Designing a nanobody against a Ferrovum universal stress protein

The target, universal stress protein from Ferrovum sp.: MFTHLLIATDGSELSHKALTGGLGLAKDLQAKVTVYCAVIQYLPTSEFIVESPLEVMKQLEGIVDQHLAEAQTLACSLKVPIETRKSIELSAYEGIIECARAQGCDLILMASHGRRGLTGLILGSETQKVLTHSKIPVLVFR

The starting nanobody, numbered sequentially rather than by an antibody scheme: EVQLVESGGGLVQAGGSLRLSCVASGITVEDSLLAWYRQPPGNERDWVATILDGLELYADSVKGRFTVSRDNAKNTLYLQMNSLEPEDTATYYCWDYIDLIWGQGTLVTVSS

Predicted starting complex, target first:
């Protein structure tokens, strides 16, 4: 049943727990793993200031590349092969769902929120949207 | 603080049965993802069984003989082990994928 896991990450401490637990699960199930991180596009004004918007997007993509490289390092240390994916999105939930569909994933793993130090059962808005729109099971790390 | 406490291990003859328990505290078994592992003497820990999304998932070596289940009211994960073989001798551990926590383990010895 579960043969290809999608693990969404945003570089937060809680998403790192999702990576660690998810990689362990994938190893046990002998499942393939795609680690996904969205590059959130901030739309500038409609003016022709191209260099500033391009430089910002370049920096945001670099941050995502760093998160995915960290995931690759962790996966290597756990001896679990992974593939990484990114895409430019206005919101992360759409990218997560589309990546899962495009890669043929059958389980989505993600953090309940992206902020360190929260207690209790508070779901972030992107996690709530994935739960609402996903057609495959979602495992939420708290 | 999350804790997992296994019990129910012991000495059993080949062909016999045992039921192991893993009692959780600091979490609810319904809201977590727990698995059974075992470590045969002198070997590494091997995955045994997990309940995921209502499905019972098993390592090939135990399919048809072991049943994983949970009791939410008792906050407990169970492993029913039937038709035990000497190769099932191991320390059995409960693992929490979400909190990254191990239990202390319970020893099962299957004699021929």
């Amino acid at each position: 049943m579960f043969t290809h896991l999608l693990i969404a990450t945003d570089g937060s401490e809680l998403s790192h727990k999702a990576l660690t637990g998810g990689l362990g699960l994938a190893k046990d199930l002998q499942a393939k793993v795609t680690v996904y991180c969205a590059v959130i596009q901030y739309l500038p004004t409609s003016e022709f200031i191209v260099e500033s918007p391009l430089e910002v997007m370049k920096q945001l993509e670099g941050i995502v590349d760093q998160h995915l490289a960290e995931a690759q390092t962790l996966a290597c240390s756990l001896k679990v092969p992974i593939e990484t994916r990114k895409s430019i999105e206005l919101s992360a939930y759409e990218g997560i769902i589309e990546c899962a569909r495009a890669q043929g994933c059958d389980l989505i793993l993600m953090a309940s929120h992206g902020r360190r130090g929260l207690t209790g059962l508070i779901l972030g808005s992107e996690t709530q949207k994935v739960l609402t729109h996903s057609k495959i099971p979602v495992l939420v790390f708290r | 603080e999350v804790q997992l406490v296994e019990s129910g291990g012991g000495l059993v003859q080949a062909g016999g049965s045992l039921r192991l328990s893993c009692v959780a505290s600091g979490i609810t078994v319904e809201d977590s993802l727990l698995a059974w592992y075992r470590q045969p003497p002198g070997n590494e820990r091997d995955w045994v069984a997990t309940i995921l999304d209502g499905l019972e998932l098993y390592a090939d070596s135990v399919k048809g003989r072991f049943t994983v289940s949970r009791d939410n009211a008792k906050n407990t994960l169970y492993l029913q082990m039937n038709s035990l073989e000497p190769e099932d001798t191991a320390t059995y551990y409960c693992w929490d994928y979400i909190d990254l926590i191990w239990g202390q383990g319970t020893l099962v010895t299957v004699s021929s």

All structures and binding outcomes here come from computed models of the complex, not from measurement.

1. The first candidate swaps the binder's Leu52 to Ile and Leu55 to Arg in CDR2, and Tyr97 to Asn in CDR3; its predicted affinity trails that of the starting design. The leucines lay against target Phe2, while Tyr97 rested on target Gly24 and Leu25 and hydrogen-bonded to Asp28. No reliable pose emerges. Lost hydrophobic surface is a plausible cause, but no single swap can be blamed.

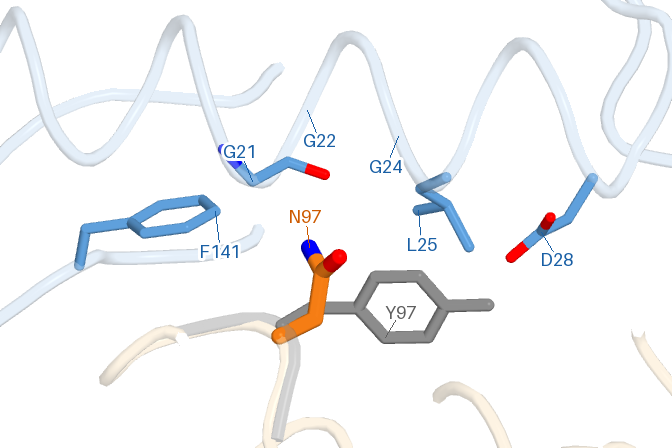
Tyr97 to Asn overlaid on the earlier pose, with the old side chain gray, the new one orange, and target residues including Gly24, Leu25 and Asp28 blue. Only one of the repeated predictions is pictured each time, with dashes for its possible hydrogen bonds; a bond that most other predictions lack is treated as absent in the text.

2. With Leu33 to Met in CDR1, modelled binding is diminished. Leu33 touched Leu25 on a target helix, and the methionine version cannot be placed with confidence. Methionine's greater flexibility may be a cost in these surroundings. The starting design stays.

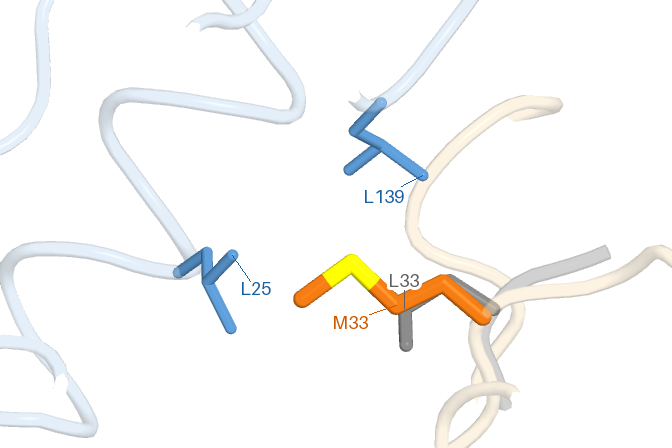
Leu33 to Met overlaid on the earlier pose, beside target Leu25 and Leu139.

3. Swapping Asp53 to Arg in CDR2 brings a predicted gain in complex formation. Asp53 lay against target Pro137, whereas arginine finds no lasting partner. Binder Thr50 now reaches target Leu25, but the arginine's own contacts do not explain the gain. This becomes the best design so far.

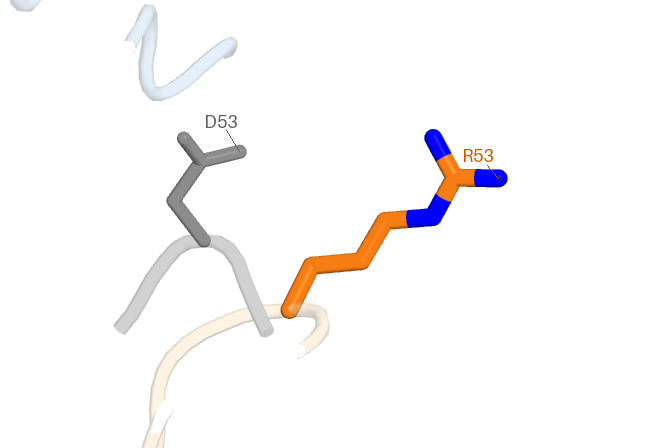
Asp53 to Arg, with the old binder overlaid on the new pose and no target residue near enough to draw.

4. Together, Leu33 to Met in CDR1 and Leu52 to Phe and Glu56 to Leu in CDR2 seem to help predicted binding greatly. Met33 keeps the contacts that Leu33 now has with target Gly21 and Phe141, and adds Leu25. Leu52 only grazed the target, but Phe52 settles against its strand residues Leu139 and Phe141, a nonpolar surface suited to an aromatic ring. Position 56 has no stable contact either way.

Binder Leu100 also gains target Leu78, while losses include binder Asp31's salt bridge to target Arg142. Since Met33 hurt when tried alone, its effect may depend on its neighbours. All three swaps carry forward.

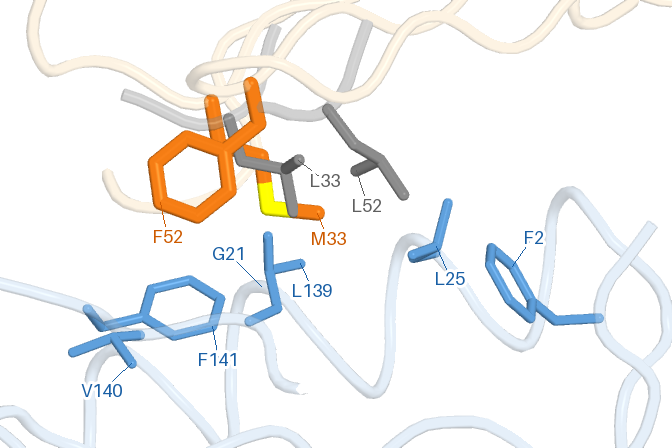
Leu33 to Met and Leu52 to Phe, with target Gly21, Leu25, Leu139 and Phe141.

5. The predicted affinity conferred by Arg53 to Tyr, Tyr97 to Thr and Ile98 to Arg falls far below that of the best design so far. Arg53 sat near the like charge of target Arg142, Tyr97 bonded to target Asp28, and Ile98 leaned on target Lys17 and Phe141. No dependable pose remains. Threonine may be too short to reach that aspartate, and Arg98 may repel the lysine.

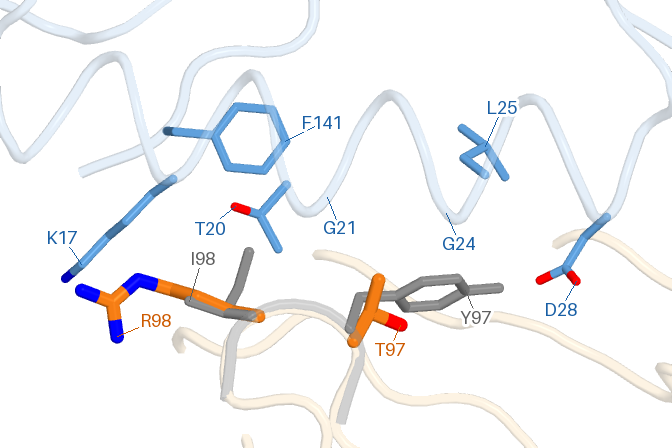
Tyr97 to Thr and Ile98 to Arg overlaid on the earlier pose, near target Lys17, Asp28 and Phe141.

6. With Met33 to Leu, Phe52 to Ile and Arg53 to Asp, computed binding is sharply diminished. Met33 and Phe52 together covered target Gly21, Leu25, Leu139 and Phe141, and the new candidate's placement is uncertain. Shorter, branched side chains may cover this patch poorly, though the charge reversal at 53 confounds the comparison.

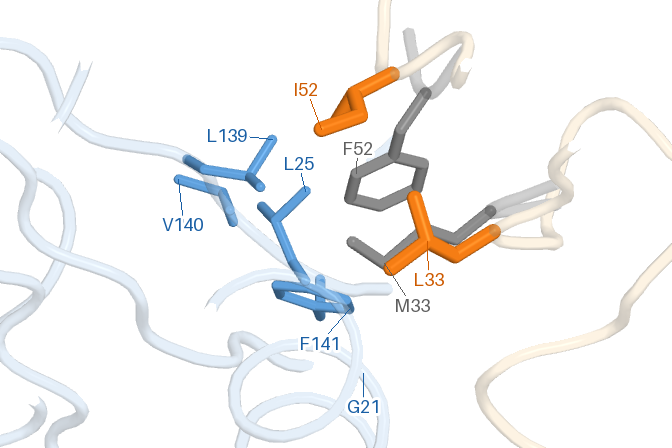
Phe52 to Ile and Met33 to Leu, with target Gly21, Leu25, Leu139 and Phe141.

7. The predicted consequence of Tyr97 to Phe is a large loss in binding. Tyr97 lay over target Gly24 and hydrogen-bonded to target Asp28; with phenylalanine, no trustworthy complex forms. Only the hydroxyl is removed, which suggests that the hydrogen bond is an anchor the ring alone cannot replace.

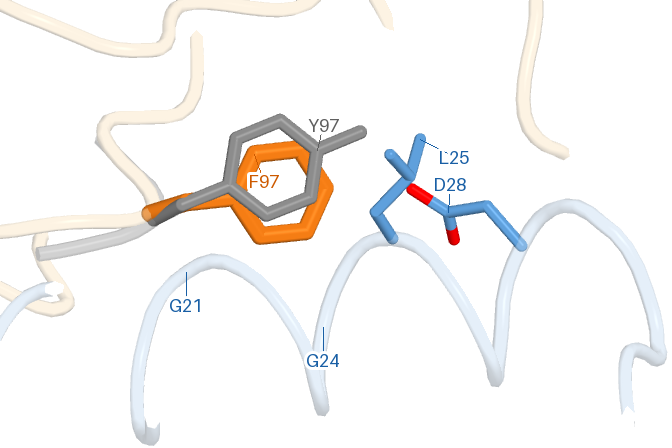
Tyr97 to Phe overlaid on the earlier pose, beside target Gly24 and Asp28.

8. Combining Leu57 to Tyr, Tyr97 to Asp and Ile98 to Gln seems to hurt modelled binding badly. Leu57, in CDR2, touched target Leu29, and the new contacts cannot be assigned. In the old pose, Asp97 would face the like charge of target Asp28 and polar Gln98 would meet target Phe141, both plausible penalties.

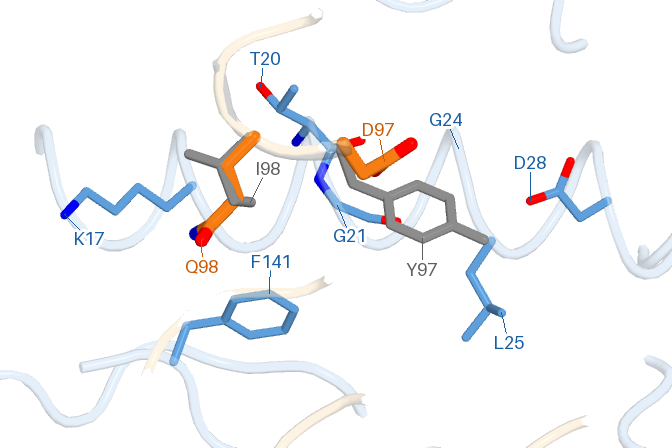
Tyr97 to Asp and Ile98 to Gln overlaid on the earlier pose, near target Lys17, Asp28 and Phe141.

9. The expected affinity with Leu55 to Glu lags far behind that of the best design so far. Leu55 rested against target Leu139, and the glutamate candidate finds no convincing pose. A carboxylate probably pays heavily for shedding water beside a hydrocarbon side chain.

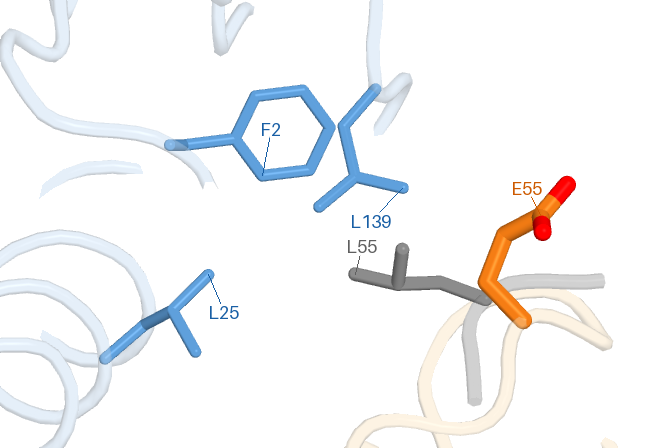
Leu55 to Glu overlaid on the earlier pose, with target Phe2, Leu25 and Leu139.

10. In the candidate carrying Phe52 to Trp, Tyr97 to Phe and Leu100 to Phe, predicted binding is much reduced. Phe52 fitted against the target's strand, and Leu100, in CDR3, against target Thr20 and Leu78; now the pose is unresolved. Larger rings might crowd these sites, but Tyr97 to Phe is damaging enough alone to account for the result.

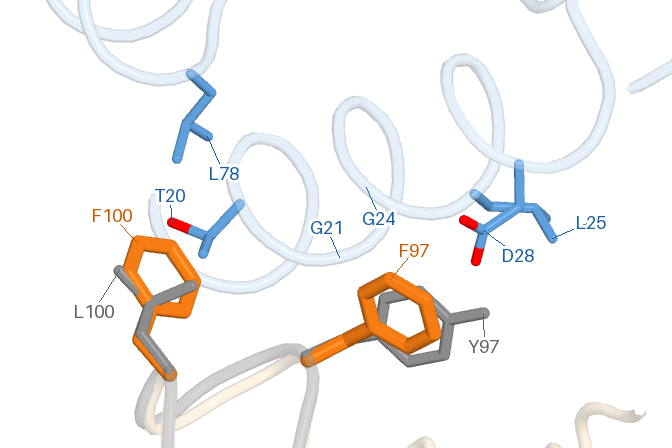
Tyr97 to Phe and Leu100 to Phe overlaid on the earlier pose, near target Thr20, Asp28 and Leu78.

11. Phe52 to Ile alone brings a large computed loss in binding. Isoleucine keeps target Leu139 and picks up Leu25, but gives up Phe141. Binder Thr50 gains target Leu25, and binder Leu55 and Leu57 gain target Phe2, without making up the difference. The meeting of aromatic rings appears to matter more than these added contacts.

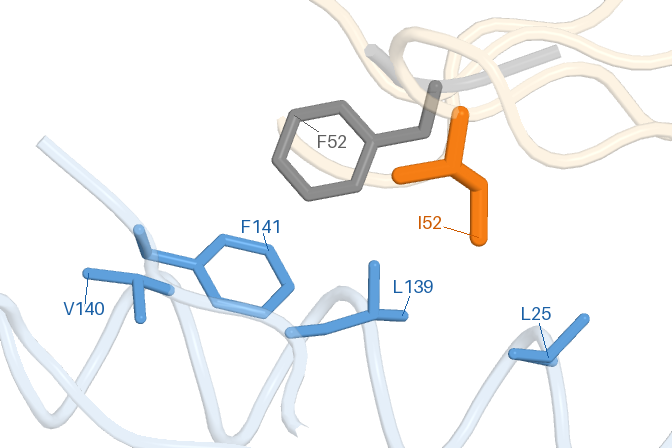
Phe52 to Ile, with target Leu25, Leu139 and Phe141.

12. The Asp99 to Asn swap in CDR3 seems to help predicted binding. Neither residue touches the target consistently, so contacts offer no explanation. Removing a negative charge while keeping nearly the same shape might alter the loop's conformation or longer-range electrostatics. Asn99 joins the best design so far.

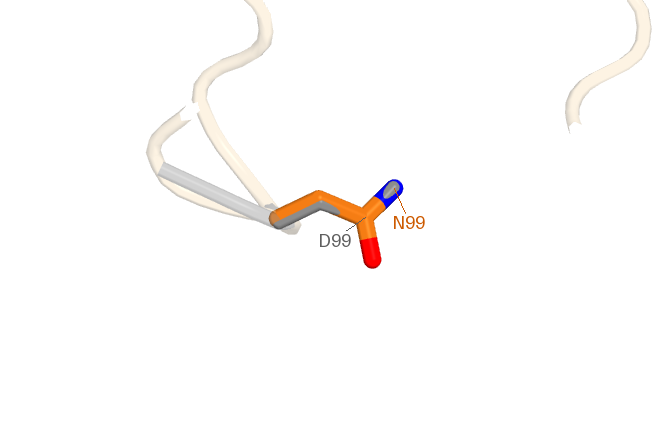
Asp99 to Asn, with no target residue close enough to draw.

13. The modelled affinity conferred by Leu100 to Asn falls well short of that of the best design so far. Leucine spanned the target's helical residues Thr20 and Leu78, while asparagine holds neither, and binder Trp47 loses target Met1. A polar amide apparently cannot replace this nonpolar packing.

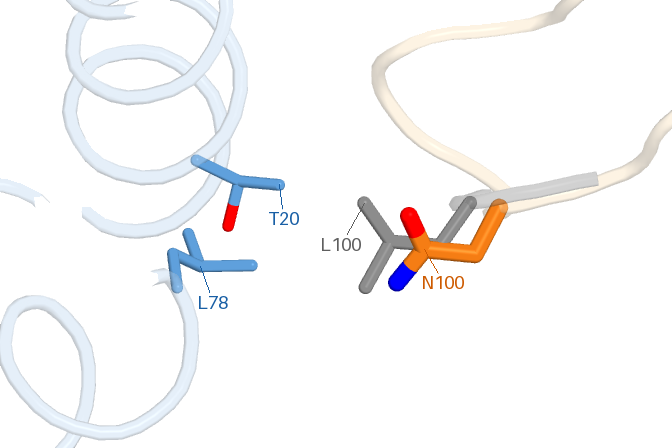
Leu100 to Asn, beside target Thr20 and Leu78.

14. With Arg53 to Asp, predicted binding is roughly preserved. Arg53 pressed against target Arg142 despite their like charges; aspartate only brushes it, and binder Trp47 loses target Met1. Relieved repulsion may offset lost packing. Arginine's earlier advantage does not reappear in this background, but Arg53 stays.

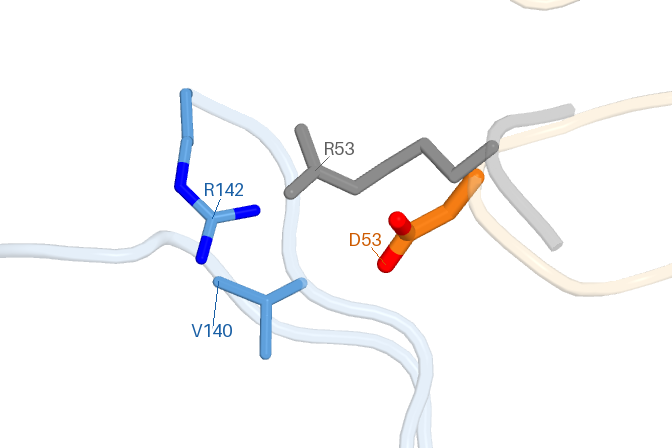
Arg53 to Asp, near target Val140 and Arg142.

15. Leu57 to Phe, Tyr58 to Thr and Ile98 to Tyr together produce a large predicted loss. Leu57 contacted target Phe2 and Leu29, Tyr58 skimmed target Met1, and Ile98 met target Lys17 and Phe141. The candidate has no reliable placement. The new rings may be too bulky, but the swaps' effects cannot be separated.

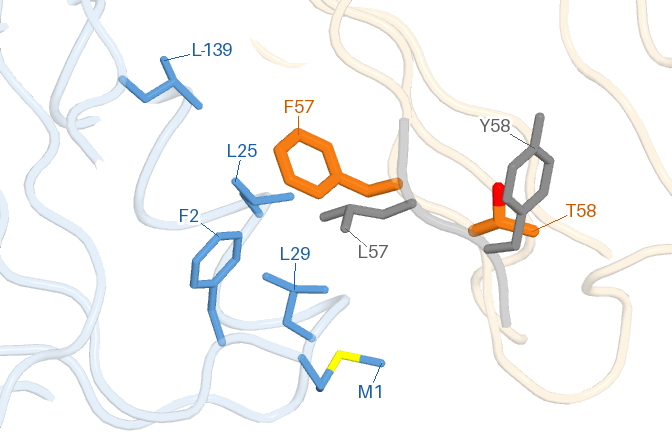
Leu57 to Phe and Tyr58 to Thr, with target Met1, Phe2 and Leu29.

16. The Ile98 to Ser swap seems to hurt computed binding severely. Isoleucine bridged target Lys17 and Phe141, linking helix and strand, and with serine the pose becomes uncertain. A small, polar side chain probably leaves that space unfilled.

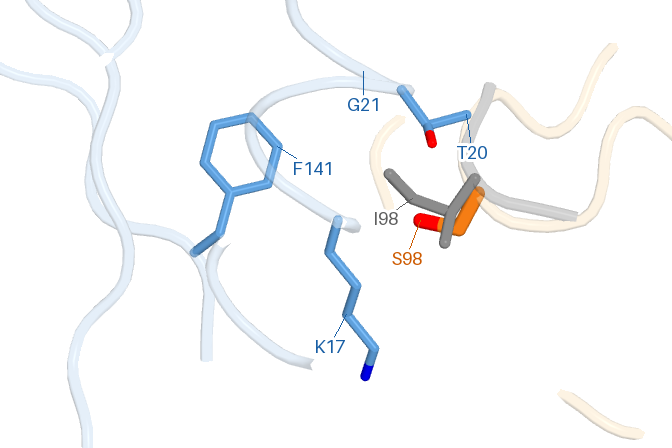
Ile98 to Ser overlaid on the earlier pose, near target Lys17 and Phe141.

17. With Met33 to Phe, Arg53 to Gly and Leu56 to Thr, predicted affinity trails that of the best design so far. Phe33 keeps methionine's partners, Gly53 loses target Arg142, and position 56 still has no stable partner. Binder Thr50 and Tyr97 even gain target Leu25. The contacts do not clearly explain the decline, though glycine could loosen CDR2.

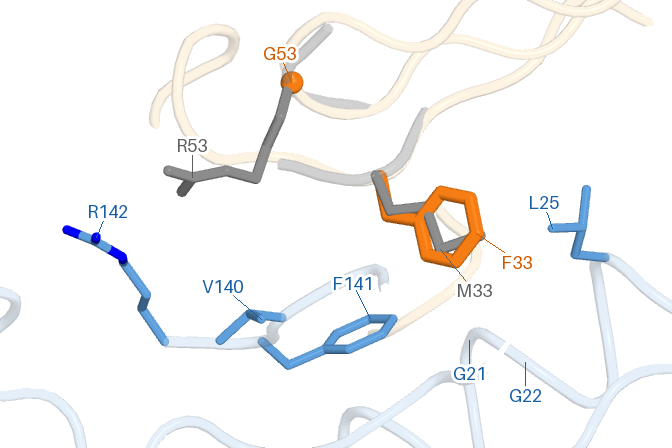
Met33 to Phe and Arg53 to Gly, with target Gly21, Leu25, Phe141 and Arg142.

18. With Phe52 to Arg, modelled binding is greatly diminished. The binder adopts a different pose: position 52 leaves target Leu139 and Phe141 to form a salt bridge with target Glu89, touch Leu90 and hydrogen-bond to the backbone of Ile88. The original nonpolar patch probably accommodates a charge poorly, and the new interactions do not compensate.

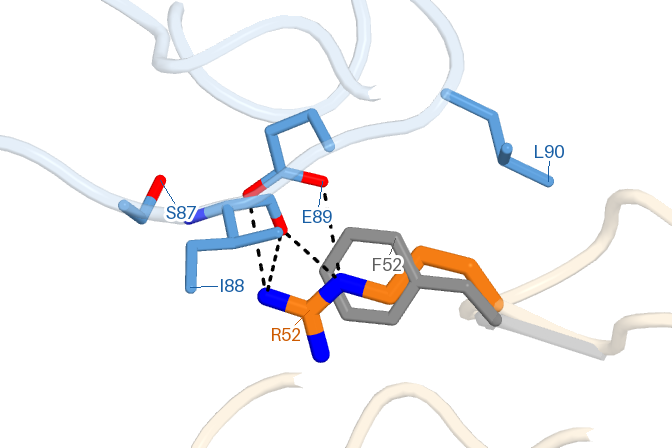
Phe52 to Arg, with the old binder overlaid on the new pose, near target Ile88, Glu89 and Leu90.

The best design overall is candidate 12, which is predicted to bind far better than the start and has a confidently modelled interface. It carries Leu33 to Met, Leu52 to Phe, Asp53 to Arg, Glu56 to Leu and Asp99 to Asn.

Its sequence: EVQLVESGGGLVQAGGSLRLSCVASGITVEDSMLAWYRQPPGNERDWVATIFRGLLLYADSVKGRFTVSRDNAKNTLYLQMNSLEPEDTATYYCWDYINLIWGQGTLVTVSS

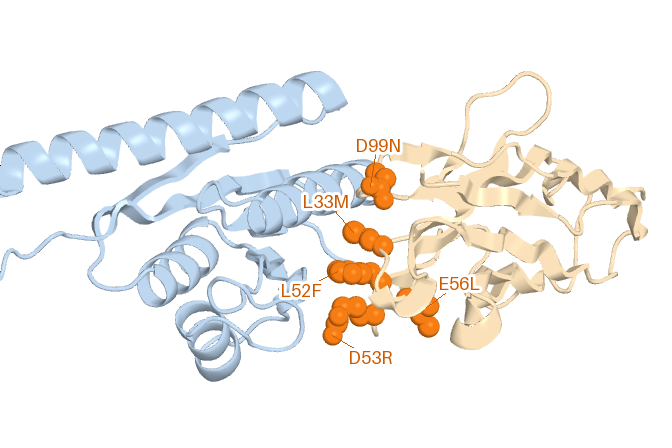
The whole final complex, with the target pale blue, the binder pale orange and side chains that differ from the start as orange spheres.

The predictions favor a binder that covers the target's hydrophobic helix-and-strand surface and hydrogen-bonds to its Asp28. Single swaps give the clearest preferences: tyrosine, with its hydroxyl, at binder position 97; phenylalanine at 52 against target Leu139 and Phe141; and nonpolar side chains such as Leu55, Ile98 and Leu100. Neutral Asn99 is favored over aspartate, although it has no lasting contact.

Other positions are less certain. Binder Met33 covers target Gly21, Leu25 and Phe141, but appears in an improvement only alongside other swaps. Binder Leu57 meets target Phe2 and Leu29 and is never varied alone, while framework Tyr37 and Trp47 engage target Asp28 and are never varied at all. Binder position 53 accepts either arginine or aspartate in the final background.

The predictions argue against removing the binder's Tyr97 hydroxyl, trading its Phe52 ring for a branched or charged side chain, and putting polar or charged residues at its positions 55, 98 or 100.